Side-chain preferences of a nanobody against translation initiation factor IF-1

The target is translation initiation factor IF-1, a small protein that helps bacterial ribosomes begin protein synthesis.

Target sequence: MSKSEVIEVEAQVVQALPNTMFRCEFELGGKKHMVLTHIAGRLRKNFIRILPGDNVRLELSPYDLTRGRITRRL

Starting nanobody (VHH): EVQLVESGGGVVQPGGSLRLSCAASGFTVSENPMYWYRQAAGIERELIAAIIRDGGTYYVDSVKGRFTISRDNSENTMYLQMNSLRAEDTGLYYCARLEIRREGGRNILNLIWGQGTLVTVSS

Structure prediction before any mutation:
């Protein structure tokens, strides 16, 4: 059993950044919360395009809620 | 019934130290990701440190090496030891607990906050 727990949320892509990174946002306590994300290797390997406006599923770091990994385009 | 109560704030000179406490009730501190945030005047609250269930810790660069987050399960309390304090550390310090609620197959996240404790670093 993992000692660290990954937190899944749904978010919207706000901005594409270099190196397959993306700025996304989701609601945290009713307020927009920005998250810097990268895409999961599976998405990259399958050539999935992520664009501003897309809804995505993120895995957030419990250490730093401003960082995450996009695991699925919704 | 979930409550977080911060204490230990005060006025201190640059270079000084303070230890903040976050007494928890309604849950066990070791079973949740918990955080310290601070808020300077005119700025949104910023994360400064985290401690997660397995005891792993995280610090933002501006406090690394000066601040230490810890917890004591027997007292159900989280701490922030602040050393080498600077004027820019002045602010209202909050502890926070991450709450996750499932709704319609989605996670809805919220932070549960204490009331804050004021730290003033001035000469």

The site on IF-1 includes helical Glu5, the strand residues Ile7 to Glu10, Phe26 and Leu28, and the loop residues Gly29 and Pro62 to Leu65. Numbering is sequential along each chain and follows no antibody scheme. All structures and binding effects described here are computed predictions, and none has been measured. Each mutant is made from and compared with the current lead, initially the starting nanobody.

1. Pro33Phe replaces a CDR1 proline that has no stable contact with IF-1. The mutation is predicted to be advantageous and is carried forward. The new ring lies against target Glu5, Ile7 and Pro62, probably covering nonpolar surface that proline cannot reach.

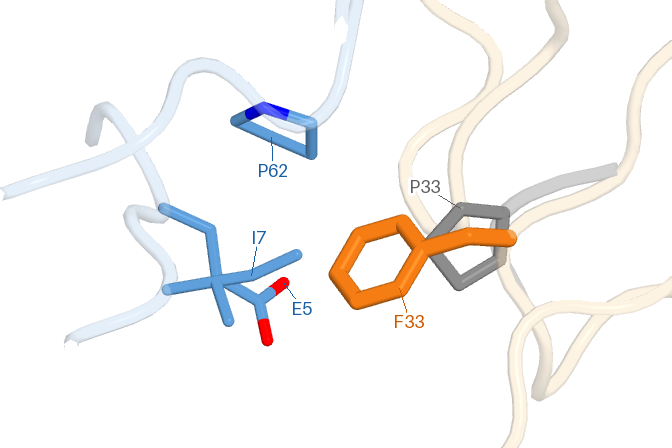
Pro33Phe beside target Glu5, Ile7 and Pro62, with the old side chain gray, the new one orange and target residues blue. Each close-up shows one of several predicted models, with close polar atoms joined by dashes; some don't hold up in repeat predictions, and the text doesn't count them.

2. Thr57Met alters a CDR2 residue that only grazes target Tyr63. The predicted effect is neutral, and the lead stands. Methionine makes the same marginal contact, so its length appears to add nothing.

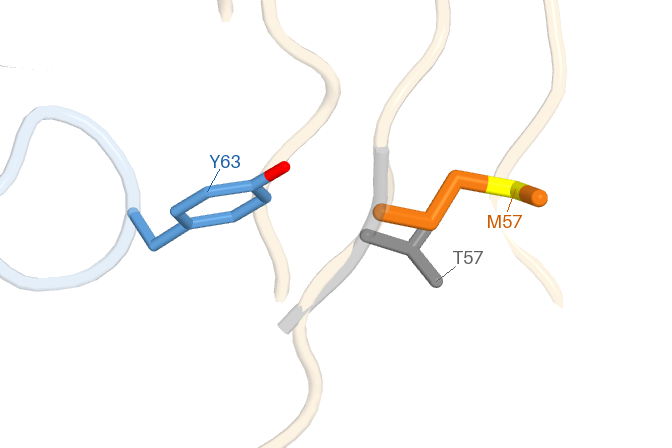
Thr57Met with target Tyr63.

3. Tyr35Lys removes a CDR1 tyrosine that hydrogen-bonds to the backbone of target Pro62 and rests against Leu65. Lysine is predicted to be tolerated but is not adopted. It gives up Leu65 and bonds to the backbones of Pro62 and Tyr63, suggesting that polar contacts can offset the lost packing.

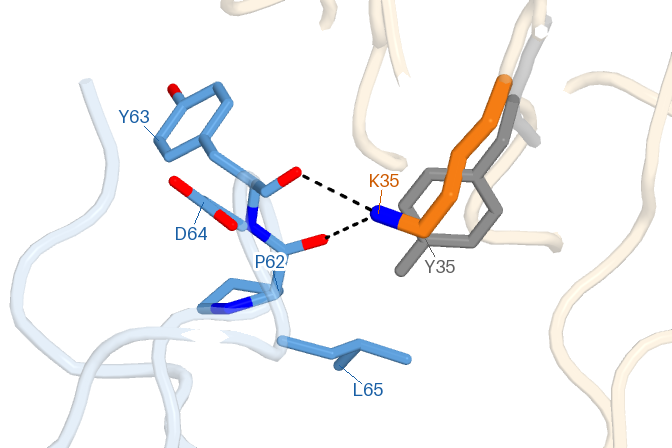
Tyr35Lys with target Pro62, Tyr63, Asp64 and Leu65.

4. Tyr35Phe deletes only the hydroxyl that bonds to target Pro62. This is predicted to be damaging. The ring still meets target Leu65, which points to the missing hydrogen bond as the cause.

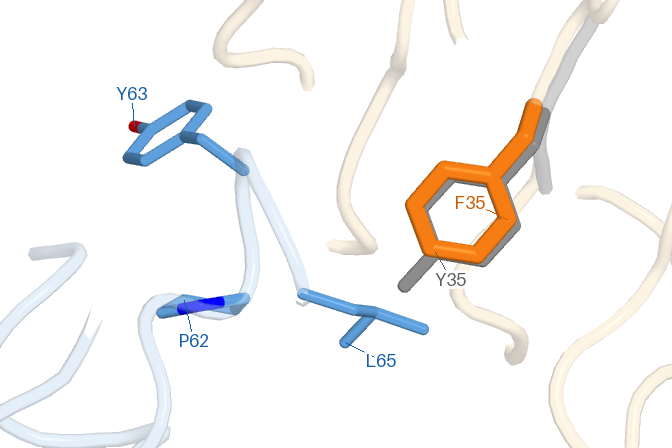
Tyr35Phe with target Pro62, Tyr63 and Leu65.

5. Asp54Ser changes a CDR2 aspartate that lightly brushes target Tyr63. Predicted to be advantageous, this mutant becomes the current lead. The Ser54 backbone hydrogen-bonds to target Glu5, while binder Arg53 gains a bond to the target Ser4 backbone and binder Leu111 reaches target Leu65. Removing a negative charge near Glu5 may let the loop settle more favorably.

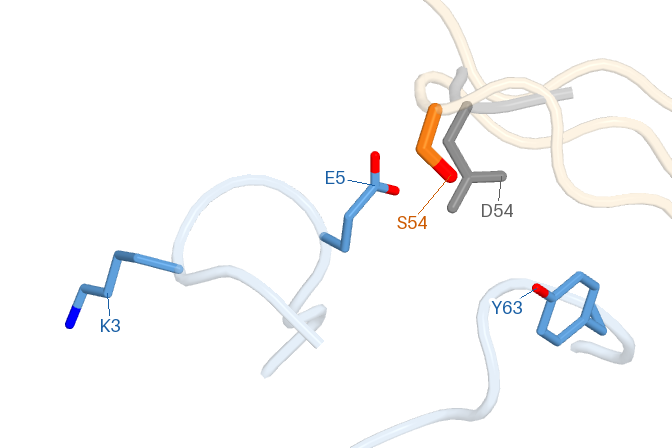
Asp54Ser with target Lys3, Glu5 and Tyr63.

6. Ile100Arg puts a charge where CDR3 presses against target Ile7. It is predicted to be severely damaging. Arginine leaves Ile7 and bonds to the target Val6 backbone. Binder Leu98 shifts from target Leu65 to Ile7, and binder Asn107 adds contacts with target Glu8 and Glu10. These gains apparently cannot replace the original hydrophobic fit.

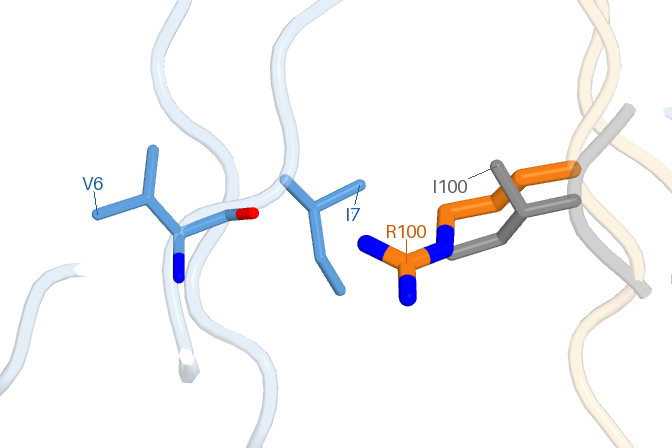
Ile100Arg with target Val6 and Ile7.

7. Ile52Thr shortens a CDR2 side chain lying against target Glu5, Pro62 and Tyr63. A damaging effect is predicted. Threonine keeps Pro62 and Tyr63 but loses Glu5, although binder Ser54 gains a hydrogen bond to that residue. The larger nonpolar surface of isoleucine probably fills this space better.

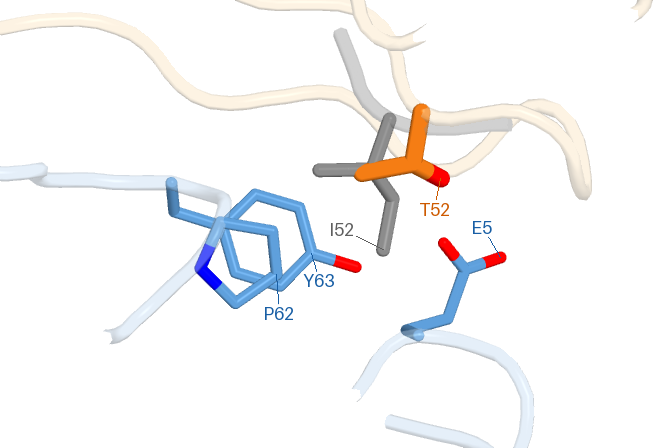
Ile52Thr with target Glu5, Pro62 and Tyr63.

8. Tyr35Ile substitutes a branched aliphatic residue for the tyrosine that engages target Pro62 and Leu65. The change is predicted to be strongly damaging. No reliable bound arrangement emerges, so new contacts cannot be assigned. Isoleucine plausibly lacks the necessary reach as well as a side-chain hydrogen-bond donor.

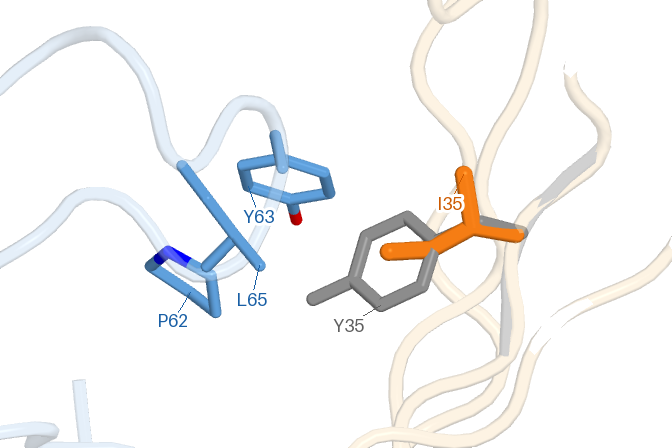
Tyr35Ile overlaid on the earlier design's pose, with target Pro62, Tyr63 and Leu65.

9. Arg53Phe replaces the CDR2 arginine that now bonds to the backbone of target Ser4. Phenylalanine is predicted to be damaging. It lies against target Lys3 instead, seemingly a poor exchange for a hydrogen bond and a positive charge near acidic Glu5.

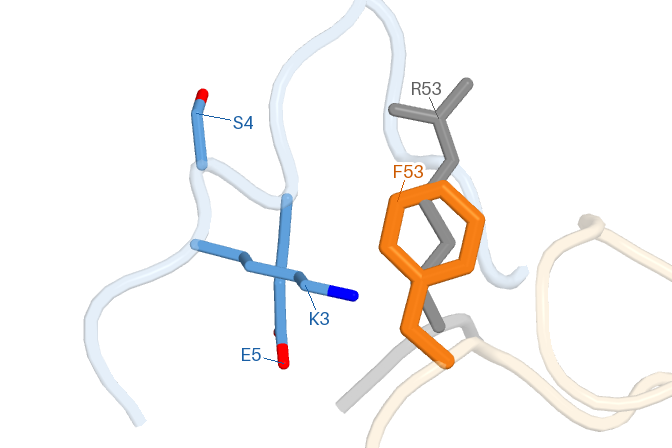
Arg53Phe with target Lys3, Ser4 and Glu5.

10. Asn107Thr alters a CDR3 residue hydrogen-bonded to the backbone of target Glu8. The mutation is predicted to be damaging. Threonine keeps that bond and adds packing against Glu8, so the contacts do not explain the result.

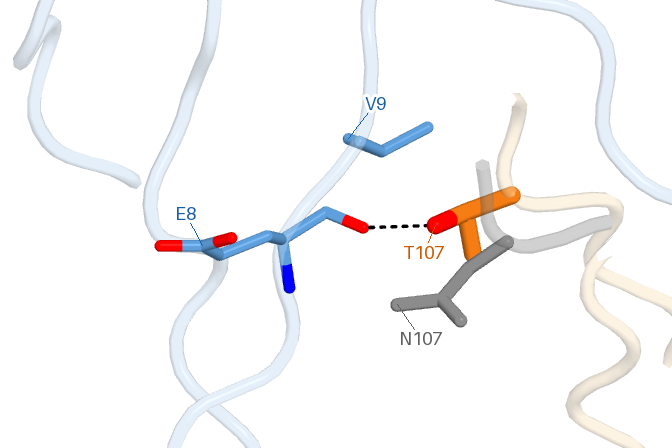
Asn107Thr with target Glu8 and Val9.

11. Ser54Tyr enlarges the residue whose backbone bonds to target Glu5. It is predicted to be damaging, and serine stays. Tyrosine trades that bond for packing against Glu5, while binder Arg53 loses target Ser4 and binder Leu111 loses target Leu65. The bulky ring may disturb the seating that serine allows.

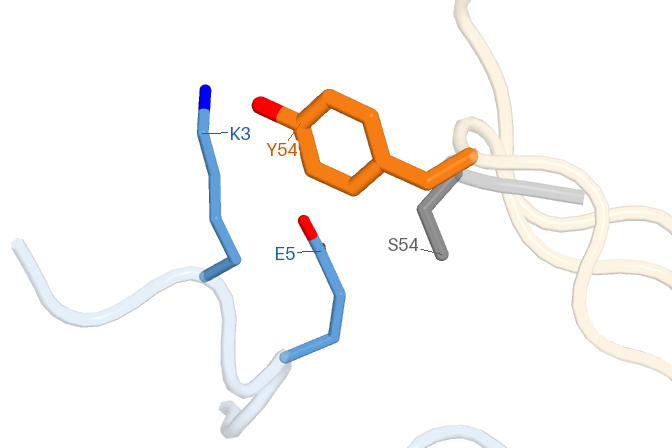
Ser54Tyr with target Lys3 and Glu5.

12. Thr28Ala trims a CDR1 residue with no persistent target contact. The change is predicted to be tolerated, leaving the lead as it is. Alanine likewise makes no lasting contact, consistent with a position outside the interface.

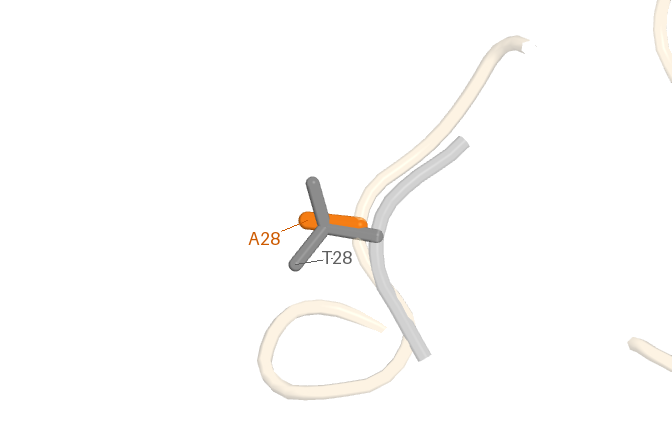
Thr28Ala, with no target residue near enough to be drawn.

13. Tyr58Ile exchanges a CDR2 ring that rests on target Tyr63 and Asp64. The predicted effect is damaging. Isoleucine retains only Tyr63, while binder Leu47 parts from Asp64 and binder Ala50 from Tyr63. Its branched shape may unsettle the neighboring packing along this target loop.

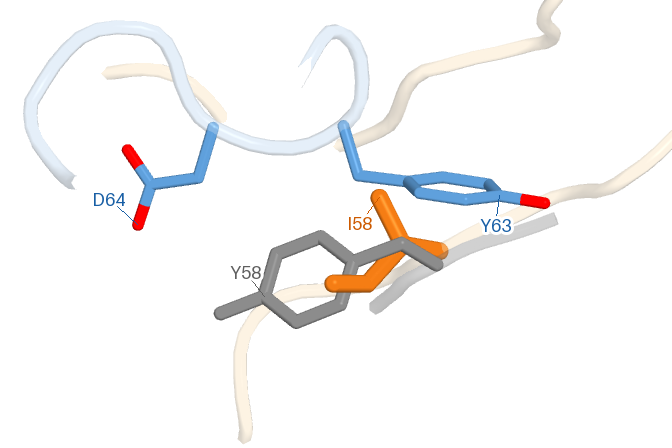
Tyr58Ile with target Tyr63 and Asp64.

14. Ala50Val adds bulk to a CDR2 residue touching target Tyr63. Valine is predicted to be tolerated, though it is not retained. It still meets Tyr63, while binder Leu47 loses target Asp64 and binder Leu111 loses target Leu28. Those contacts may be dispensable, or the larger side chain may compensate.

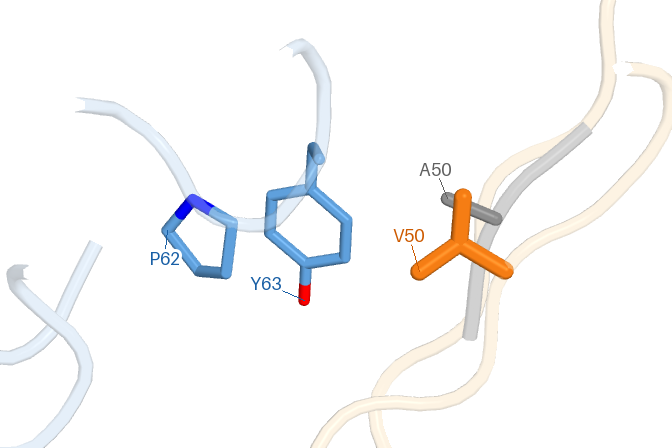
Ala50Val with target Pro62 and Tyr63.

15. Asn110Gln lengthens a CDR3 amide that sits against target Gly29. Predicted binding is essentially unchanged, and the lead stands. Glutamine keeps the same contact, suggesting that exact length matters little here.

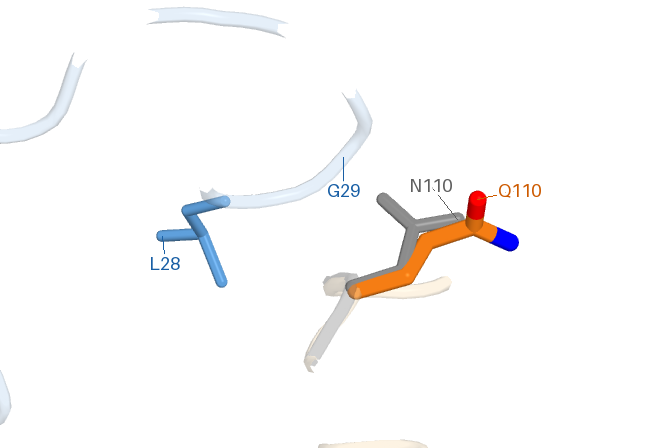
Asn110Gln with target Leu28 and Gly29.

16. Tyr58Asn places a small amide where the ring meets target Tyr63 and Asp64. The mutation is predicted to be advantageous and joins the current lead. Asparagine touches only Tyr63, and binder Ser54 gains a hydrogen bond to target Glu5. Unlike isoleucine, it preserves the contacts of binder Leu47 and Ala50. A compact polar residue may suit the edge of this loop, although the contacts only partly explain the gain.

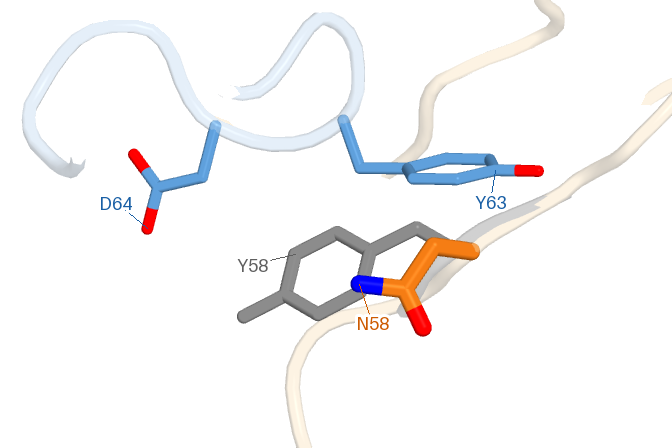
Tyr58Asn with target Tyr63 and Asp64.

17. Tyr35Glu introduces an acid in place of the tyrosine contacting target Pro62 and Leu65. It is predicted to be severely damaging, and the nanobody cannot be placed on the target with confidence. A carboxylate cannot donate the hydrogen bond that tyrosine and lysine supply, and nearby target Asp64 may repel it.

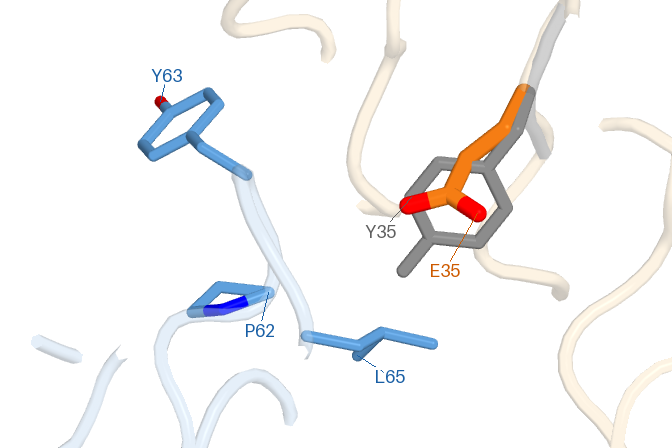
Tyr35Glu overlaid on the earlier design's pose, with target Pro62, Tyr63 and Leu65.

The best design overall is Pro33Phe+Asp54Ser+Tyr58Asn. Its interface is modelled with confidence, and it is predicted to be far better than the starting nanobody.

Final sequence: EVQLVESGGGVVQPGGSLRLSCAASGFTVSENFMYWYRQAAGIERELIAAIIRSGGTNYVDSVKGRFTISRDNSENTMYLQMNSLRAEDTGLYYCARLEIRREGGRNILNLIWGQGTLVTVSS

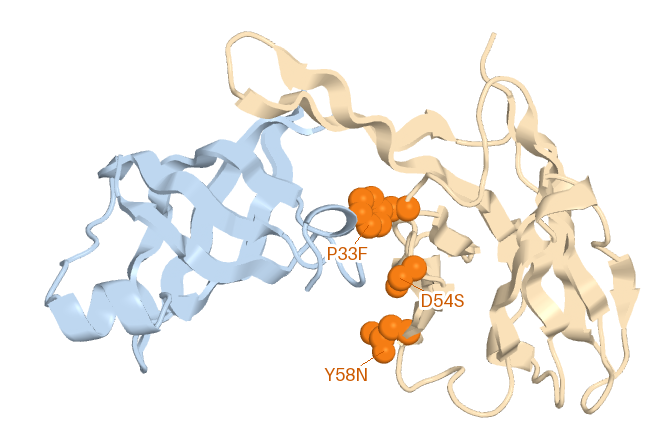
The final complex, with IF-1 pale blue, the nanobody pale orange and the side chains of Pro33Phe+Asp54Ser+Tyr58Asn as orange spheres.

The predictions favor a binder that covers the surface around target Ile7 and Pro62 with hydrophobic side chains, here Phe33, Ile52 and Ile100. Binder Leu98, Leu109 and Leu111 extend this cover toward target Val9, Phe26, Leu28 and Leu65, although no mutant tests them. Hydrogen bonds to the target backbone complement the packing: binder position 35 prefers a long donor, tyrosine or lysine, and Arg53 and Asn107 each fare better than the replacement tried. Small polar residues are favored at binder positions 54 and 58, while positions 28, 50, 57 and 110 accept the changes examined. The changes to avoid are loss of the donor at 35, especially to isoleucine or glutamate, arginine at 100, aromatic rings at 53 or 54, threonine at 52 or 107, and isoleucine at 58.